Designing a minibinder for 4-hydroxybenzoyl-CoA thioesterase

The surface this binder covers on 4-hydroxybenzoyl-CoA thioesterase from Rhodococcus consists of an exposed strand edge, a neighbouring helix and a charged patch near the end of the chain. The structures and binding outcomes described here are all computed, and none comes from an assay.

Target sequence: MGQQAFTYEIQVRWGDSDRLGHVNNTRFMEYMQEARIAFLTTELRAAGAQPGAMVVRKMDVEFLRPVTDASGPLTIDVSVLHVGNSSYTIRHVVTNRDGVHCATGDALLVAFDVKTERSRPLSEAERDGLEKYLAPVTTG

Starting binder, 83 residues: GELHVEAEKIDAEFGAGDSFSLSVEPDGNRVFITVRLNLNGETYEPPFTYVLDSPEAARRAAARVRVRITVDGETVEIPFFDQ

Backbone model:
């Protein structure tokens, strides 16, 4: 059963690794943000949405495998776990060049109106764009 | 107004089975920020609470949180910002 995911490629730079070639796992959060920004600007804009102001309220990252500069390019698959009225949850799945699952990160984002400085409802275009990537509901 | 949160763990690295959690919650005139690091079976979870002049100031600050994490001598900034 296929799920729709936005796929983004990350090149691991030599400067991202230590003297043993290992990438500090804190870098995964930067990689995930890069993929998330690419997803929002590419796919929501293609659906007619303006990306707008989006803020992260919660983020949870689990590290499963180390990454080295030889593990690249990394693939980050971005999917949507939930779409609320003003918020949504994005999952980032990181795999290395061999297809091994290295990390998973989930981020809860809230749409903001920069003038009122309050959360705002997602627009129809934003909702439609996110729902194209909505992962299947899991029980339990 | 940006909020700058710094968390440092000099003698640890993230490895398999480790995790990181962040939450930012404005409530009234306060912003509660939780940074949790689970490293080698141990949990480090310093709480951060900021008091702002108004609920509007708290919401504004919560949208502009910058988290700096230093692990094993390497510092990474995790940007949480609007686009």
């Amino acid at each position: 059963m296929g799920q729709q995911a936005f796929t983004y490629e990350i090149q691991v730079r030599w400067g991202d690794s230590d003297r043993l070639g290992h990438v500090n796992n804190t870098r995964f959060m930067e990689y995930m943000q890069e993929a998330r920004i690419a997803f929002l600007t590419t796919e929501l804009r293609a659906a007619g949405a303006q990306p707008g102001a989006m803020v992260v309220r919660k983020m949870d990252v689990e590290f499963l495998r180390p990454v080295t500069d030889a593990s690249g390019p990394l693939t980050i698959d971005v999917s949507v776990l939930h779409v609320g009225n003003s918020s949504y949850t994005i999952r980032h799945v990181v795999t290395n060049r061999d297809g091994v699952h290295c990390a998973t990160g989930d981020a809860l984002l809230v749409a903001f109106d920069v003038k009122t400085e309050r959360s705002r409802p997602l627009s129809e275009a934003e909702r439609d764009g996110l729902e194209k990537y909505l992962a299947p509901v899991t029980t339990g | 107004g940006e909020l700058h949160v710094e968390a440092e763990k000099i003698d640890a690295e993230f490895g398999a089975g480790d995790s990181f959690s962040l939450s930012v919650e404005p409530d009234g005139n306060r912003v509660f920020i939780t940074v949790r690091l689970n490293l080698n079976g141990e949990t480090y979870e310093p709480p951060f609470t900021y008091v702002l002049d108004s609920p509007e100031a708290a919401r504004r600050a919560a949208a502009r949180v910058r988290v700096r994490i230093t692990v094993d001598g390497e510092t990474v900034e995790i940007p949480f910002f609007d686009q």

At the start, the binder's second strand pairs backbone to backbone with target R57, M59, V61 and F63. Its sixth and seventh strands lie against the target helix around T26 and M29, and its own helix faces target F112, E117 and R118. Each variant is made from the parent, meaning the best design so far, and compared with it. All substitutions are in the binder.

Are A16L and S21W together predicted to harm or help the complex? Neither; they are roughly neutral, and the parent stays. Loop position 16 only grazes target F63 and L64 with either side chain. On the pairing strand, S21 gives up a hydrogen bond to target D60, and the tryptophan rests against that residue instead, perhaps an even exchange.

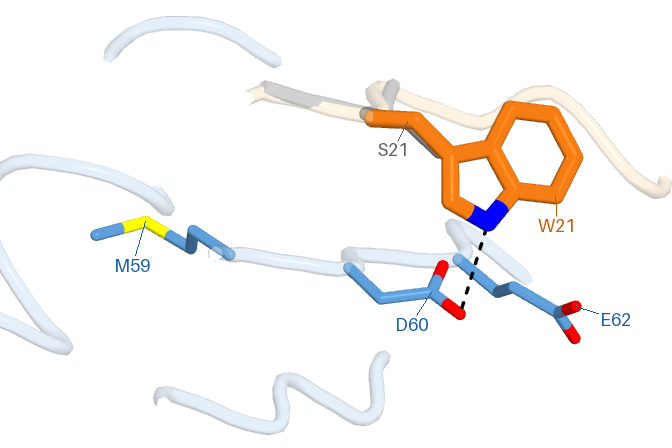
S21W beside target M59, D60 and E62, with the old side chain in gray, the new one in orange and target residues in blue. Dashes in these pictures mark polar contacts in a single prediction; some don't hold up in repeat predictions, and the text doesn't count them.

If a variant with P26Y and V76T were built, would it be expected to outbind the parent? No, it would probably fall far short, and it has no reliable modelled pose. In the parent, P26 on the second strand lies against target R57, and V76 on the seventh covers target T26, R27 and E30. A bulky ring at the first site or a polar hydroxyl at the second could disturb the fit.

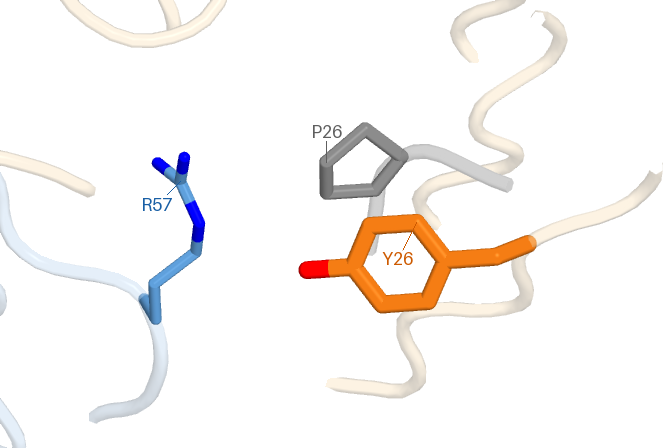
P26Y near target R57, with the variant laid onto the parent's pose.

Is the variant with A62N and F81I predicted to be a stronger binder or a weaker one? A weaker one. Helix position 62 remains at the fringe of target R57. In the tail, F81 only brushes the target, whereas isoleucine settles against target M54 and L109, and binder Q83 reaches target A53. These added contacts do not explain the decline.

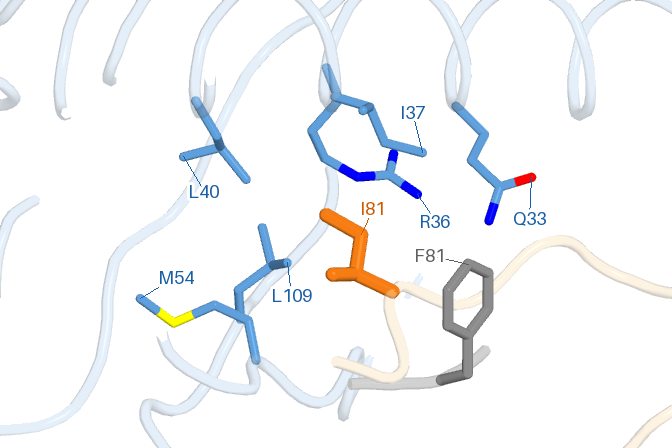
F81I among target Q33, R36, I37, L40, M54 and L109.

What do E13P, L22I and E56R do to predicted affinity? They raise it, and this variant becomes the parent. Proline at loop position 13 removes an acid that sat near the like charge of target D18. I22 keeps the backbone hydrogen bond to target M59. On the helix, E56 hardly meets target E117, while arginine forms a salt bridge with it. Better charge matching is a plausible reason, though no substitution is tested alone.

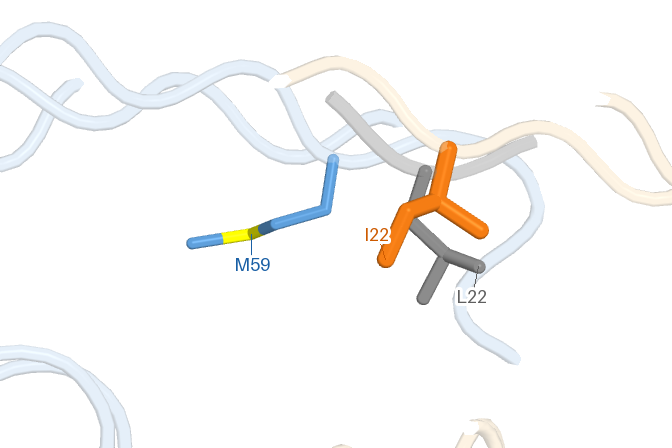
L22I next to target M59.

In the model, is the combination of G15P, D18P and R56Y harmful or helpful? Very harmful, leaving no dependable pose, so it is dropped. In the parent, G15 sits in the loop before the pairing strand, D18 bonds through its backbone to target F63, and R56 bridges to target E117. Proline restricts the backbone and has no amide hydrogen to donate, so it may spoil the start of the strand. Tyrosine also cannot supply the charge of R56.

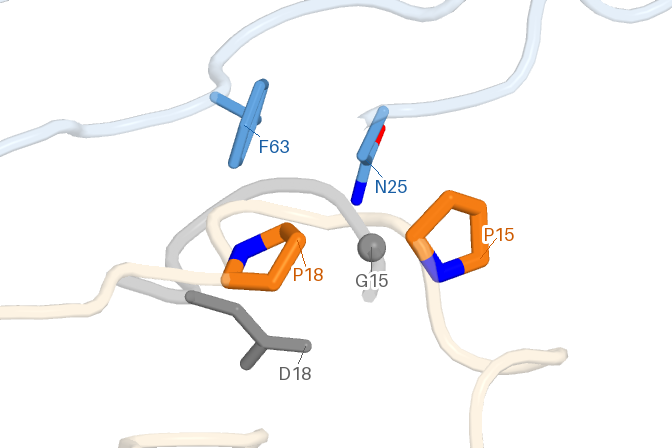
D18P and G15P near target N25 and F63.

Would a variant carrying F14N and V24D be expected to beat the parent? No, it would probably bind far more weakly. The F14 ring lies against target N25 and F63, while asparagine only hydrogen-bonds to the backbone of target V23 and N25. On the pairing strand, D24 keeps its backbone bond to target R57 and adds a salt bridge, but the binder shifts. The new polar contacts may be poor compensation for the lost ring, and aspartate suits strands less well than valine.

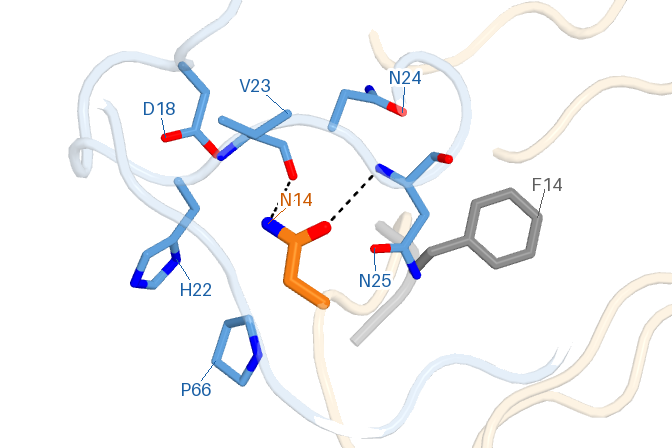
F14N among target D18, H22, V23, N24, N25 and P66, with the old binder laid onto the new pose.

Which better describes the predicted binding with R56I and F80Y, stronger or weaker? Weaker, so the parent stands. Isoleucine loses the helix's position 56 salt bridge to target E117. In the tail, F80 touches target V56, R57 and M59, and tyrosine keeps only V56 and M59. Either the missing charge or a hydroxyl beside nonpolar side chains could be responsible.

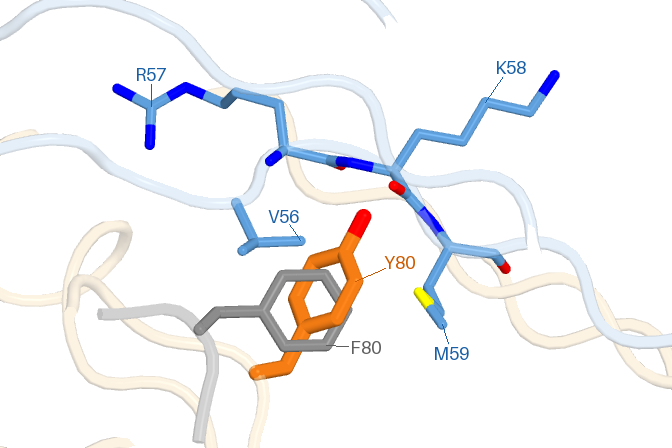
F80Y beside target V56, R57, K58 and M59.

How do R60H and D82A change the computed affinity? They lower it sharply. Binder R60 leans on target E117 and forms a salt bridge that the shorter, mostly uncharged histidine does not reproduce. Alanine removes the tail's salt bridge from D82 to target R36. The binder moves, and its A63 leaves target F112. Although binder R59 now bridges to target E117, two anchors seem to have been loosened at once.

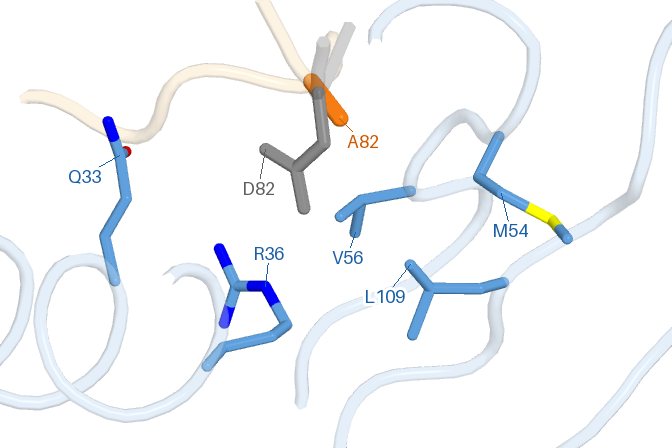
D82A near target Q33, R36, M54, V56 and L109.

Do I22W and F81M help or harm the modelled complex? They harm it. Tryptophan keeps the backbone bond to target M59 and spreads over target V56, K58 and M59, while M81 reaches target F112. However, binder F20 loses its side-chain contacts with target V61 and F63. The large ring may crowd its neighbour along the pairing strand.

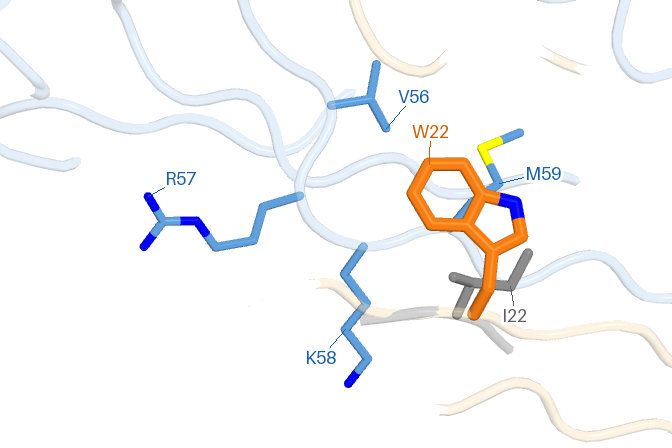
I22W against target V56, R57, K58 and M59.

Assuming S21L and F80Y were built into the parent, is tighter binding expected? Probably not; the variant would fall short. L21 trades the hydrogen bond to target D60 for contact with target K58 and D60. Y80 holds no consistent contact where phenylalanine met target V56, R57 and M59, and binder F14 loses its bond to target N25. Both variants with F80Y fare worse, which casts suspicion on tyrosine without isolating it.

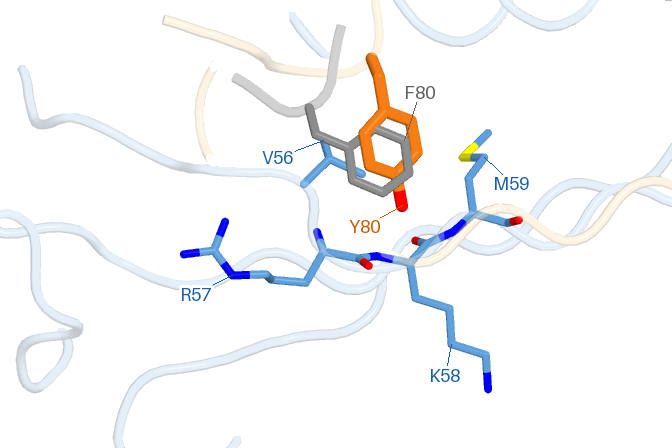
F80Y with target V56, R57, K58 and M59.

Do V24E and V76T make a stronger or a weaker binder in the prediction? A far weaker one, with no trustworthy pose. In the parent, V24 pairs with the backbone of target R57 and V76 rests on target T26. This is the second severe decline involving an acid at 24, and the second involving threonine at 76. Both sites may prefer nonpolar valine, but the blame cannot be divided.

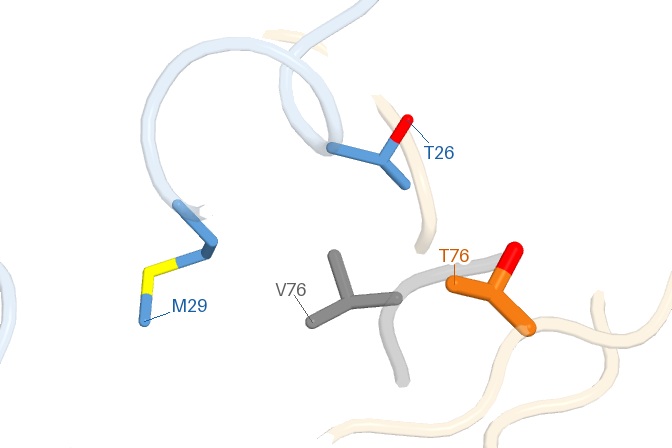
V76T near target T26 and M29, with the variant laid onto the parent's pose.

What effect do F20L and F80M have on predicted affinity? They raise it, and both are carried forward. The smaller L20 stays against target M29 and F63, giving up side-chain contact with target V61 but keeping the backbone bond. M80 retains contact with target V56 and adds a backbone hydrogen bond to it. Elsewhere, binder A62 and V71 gain hydrogen bonds to target R57 and N24, and binder E74 bridges to target R27. Slimmer, more flexible side chains may let the surfaces settle together.

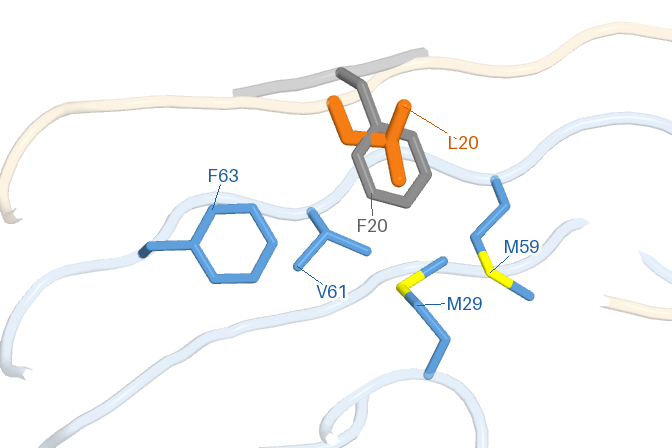
F20L among target M29, M59, V61 and F63.

Are L39I and I69L computed to be harmful or helpful? Helpful, and this variant is the new parent. Position 39, on the third strand, has no stable target contact either way. On the sixth strand, L69 touches target T26 less than isoleucine does. In and just after the helix, binder R59 gains a hydrogen bond to the backbone of target T116 and binder R64 bridges to target E117, while R56 loses its bridge. The benefit may be indirect, through the binder's internal packing.

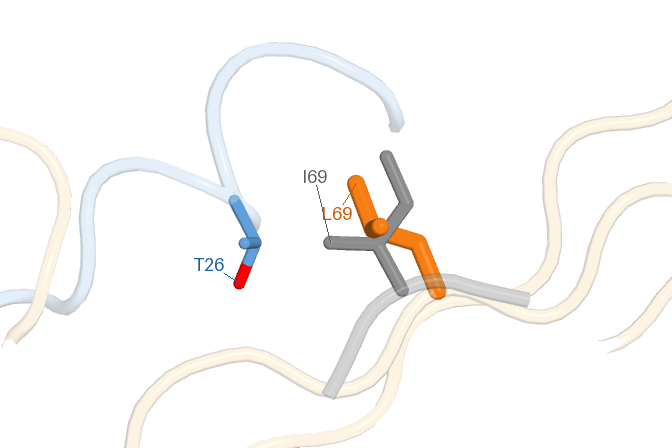
I69L beside target T26.

Would adding A16P, S19R and E42R be expected to beat the parent? Probably not; the two would be even, so the parent is kept. P16 remains at the margin of target F63 and L64, and position 42 on the fourth strand stays clear of the target. On the pairing strand, R19 adds a salt bridge to target E62, which serine already touches. Competition from water may limit what that bridge is worth.

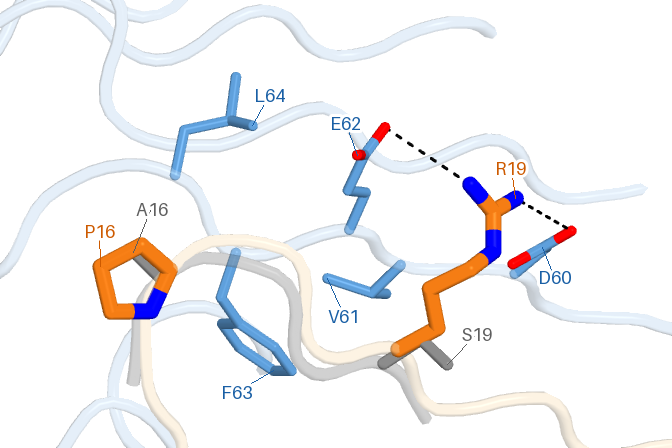
S19R and A16P along target D60, V61, E62, F63 and L64.

With V71Y and D82P, is the modelled binding stronger or weaker? Weaker, and the variant is set aside. On the sixth strand, tyrosine lies against target N24 but loses valine's hydrogen bond there and its contact with target T26. P82 fits against target L40, M54 and L109, yet forfeits the salt bridge to target R36 and the backbone bond to M54. Nonpolar contact apparently does not replace these bonds, even with binder R56 bridging to target E117 again.

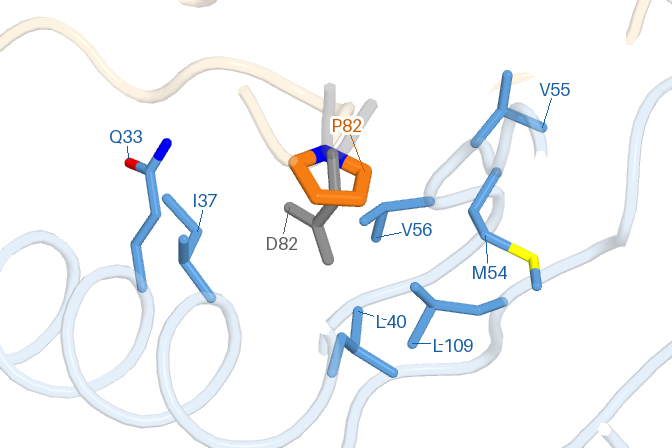
D82P among target Q33, I37, L40, M54, V55, V56 and L109.

What do S21R, S23E and F81L do to the expected affinity? Nothing meaningful; it holds steady and the parent remains. On the pairing strand, R21 replaces a hydrogen bond to target D60 with a salt bridge, but sits near the like charge of target K58. E23 bridges to that lysine, which serine barely reaches. L81 gains contact with target V55, while binder M80 loses contact with K58. Gains and costs may cancel.

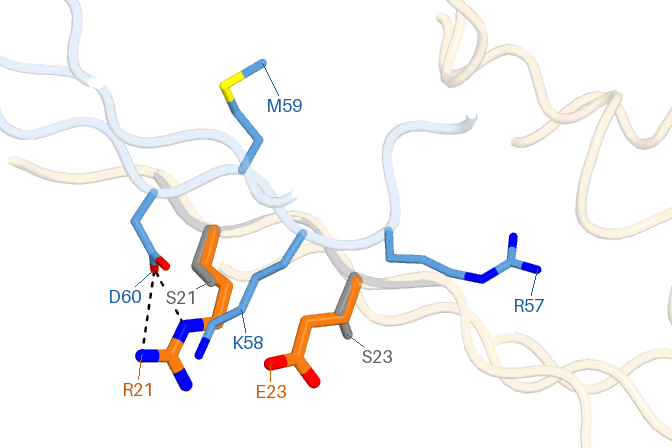
S21R and S23E opposite target R57, K58, M59 and D60.

The best design overall combines E13P, F20L, L22I, L39I, E56R, I69L and F80M. It has a confidently modelled interface and is predicted to bind far better than the starting design.

Final binder: GELHVEAEKIDAPFGAGDSLSISVEPDGNRVFITVRLNINGETYEPPFTYVLDSPRAARRAAARVRVRLTVDGETVEIPMFDQ

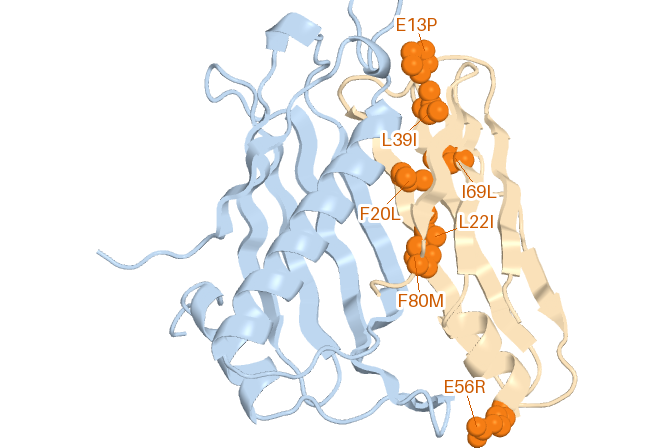
The final complex, with the target in pale blue, the binder in pale orange and side chains that differ from the start as orange spheres.

For this target, the predictions favor a binder that pairs an unbroken strand, positions 17 to 24, with target R57 through F63, and continues with backbone bonds from binder 80 and 82 to target V56 and M54. They favor an aromatic ring at binder 14 against target N25 and F63, medium-sized nonpolar side chains at 20, 22 and 80, and valines at 24, 71 and 76. The preferred charges are binder arginines at 56, 59, 60 and 64 around target E117, glutamate at 74 for target R27, and aspartate at 82 for target R36.

Extra salt bridges from binder 19, 21 and 23 bring no predicted gain in the combinations tried. The predictions disfavor variants with proline at 15 and 18, tryptophan at 22, acids at 24, threonine at 76, tyrosine at 80 or loss of the acid at 82. Because every variant changes several residues, these preferences are inferences from combinations.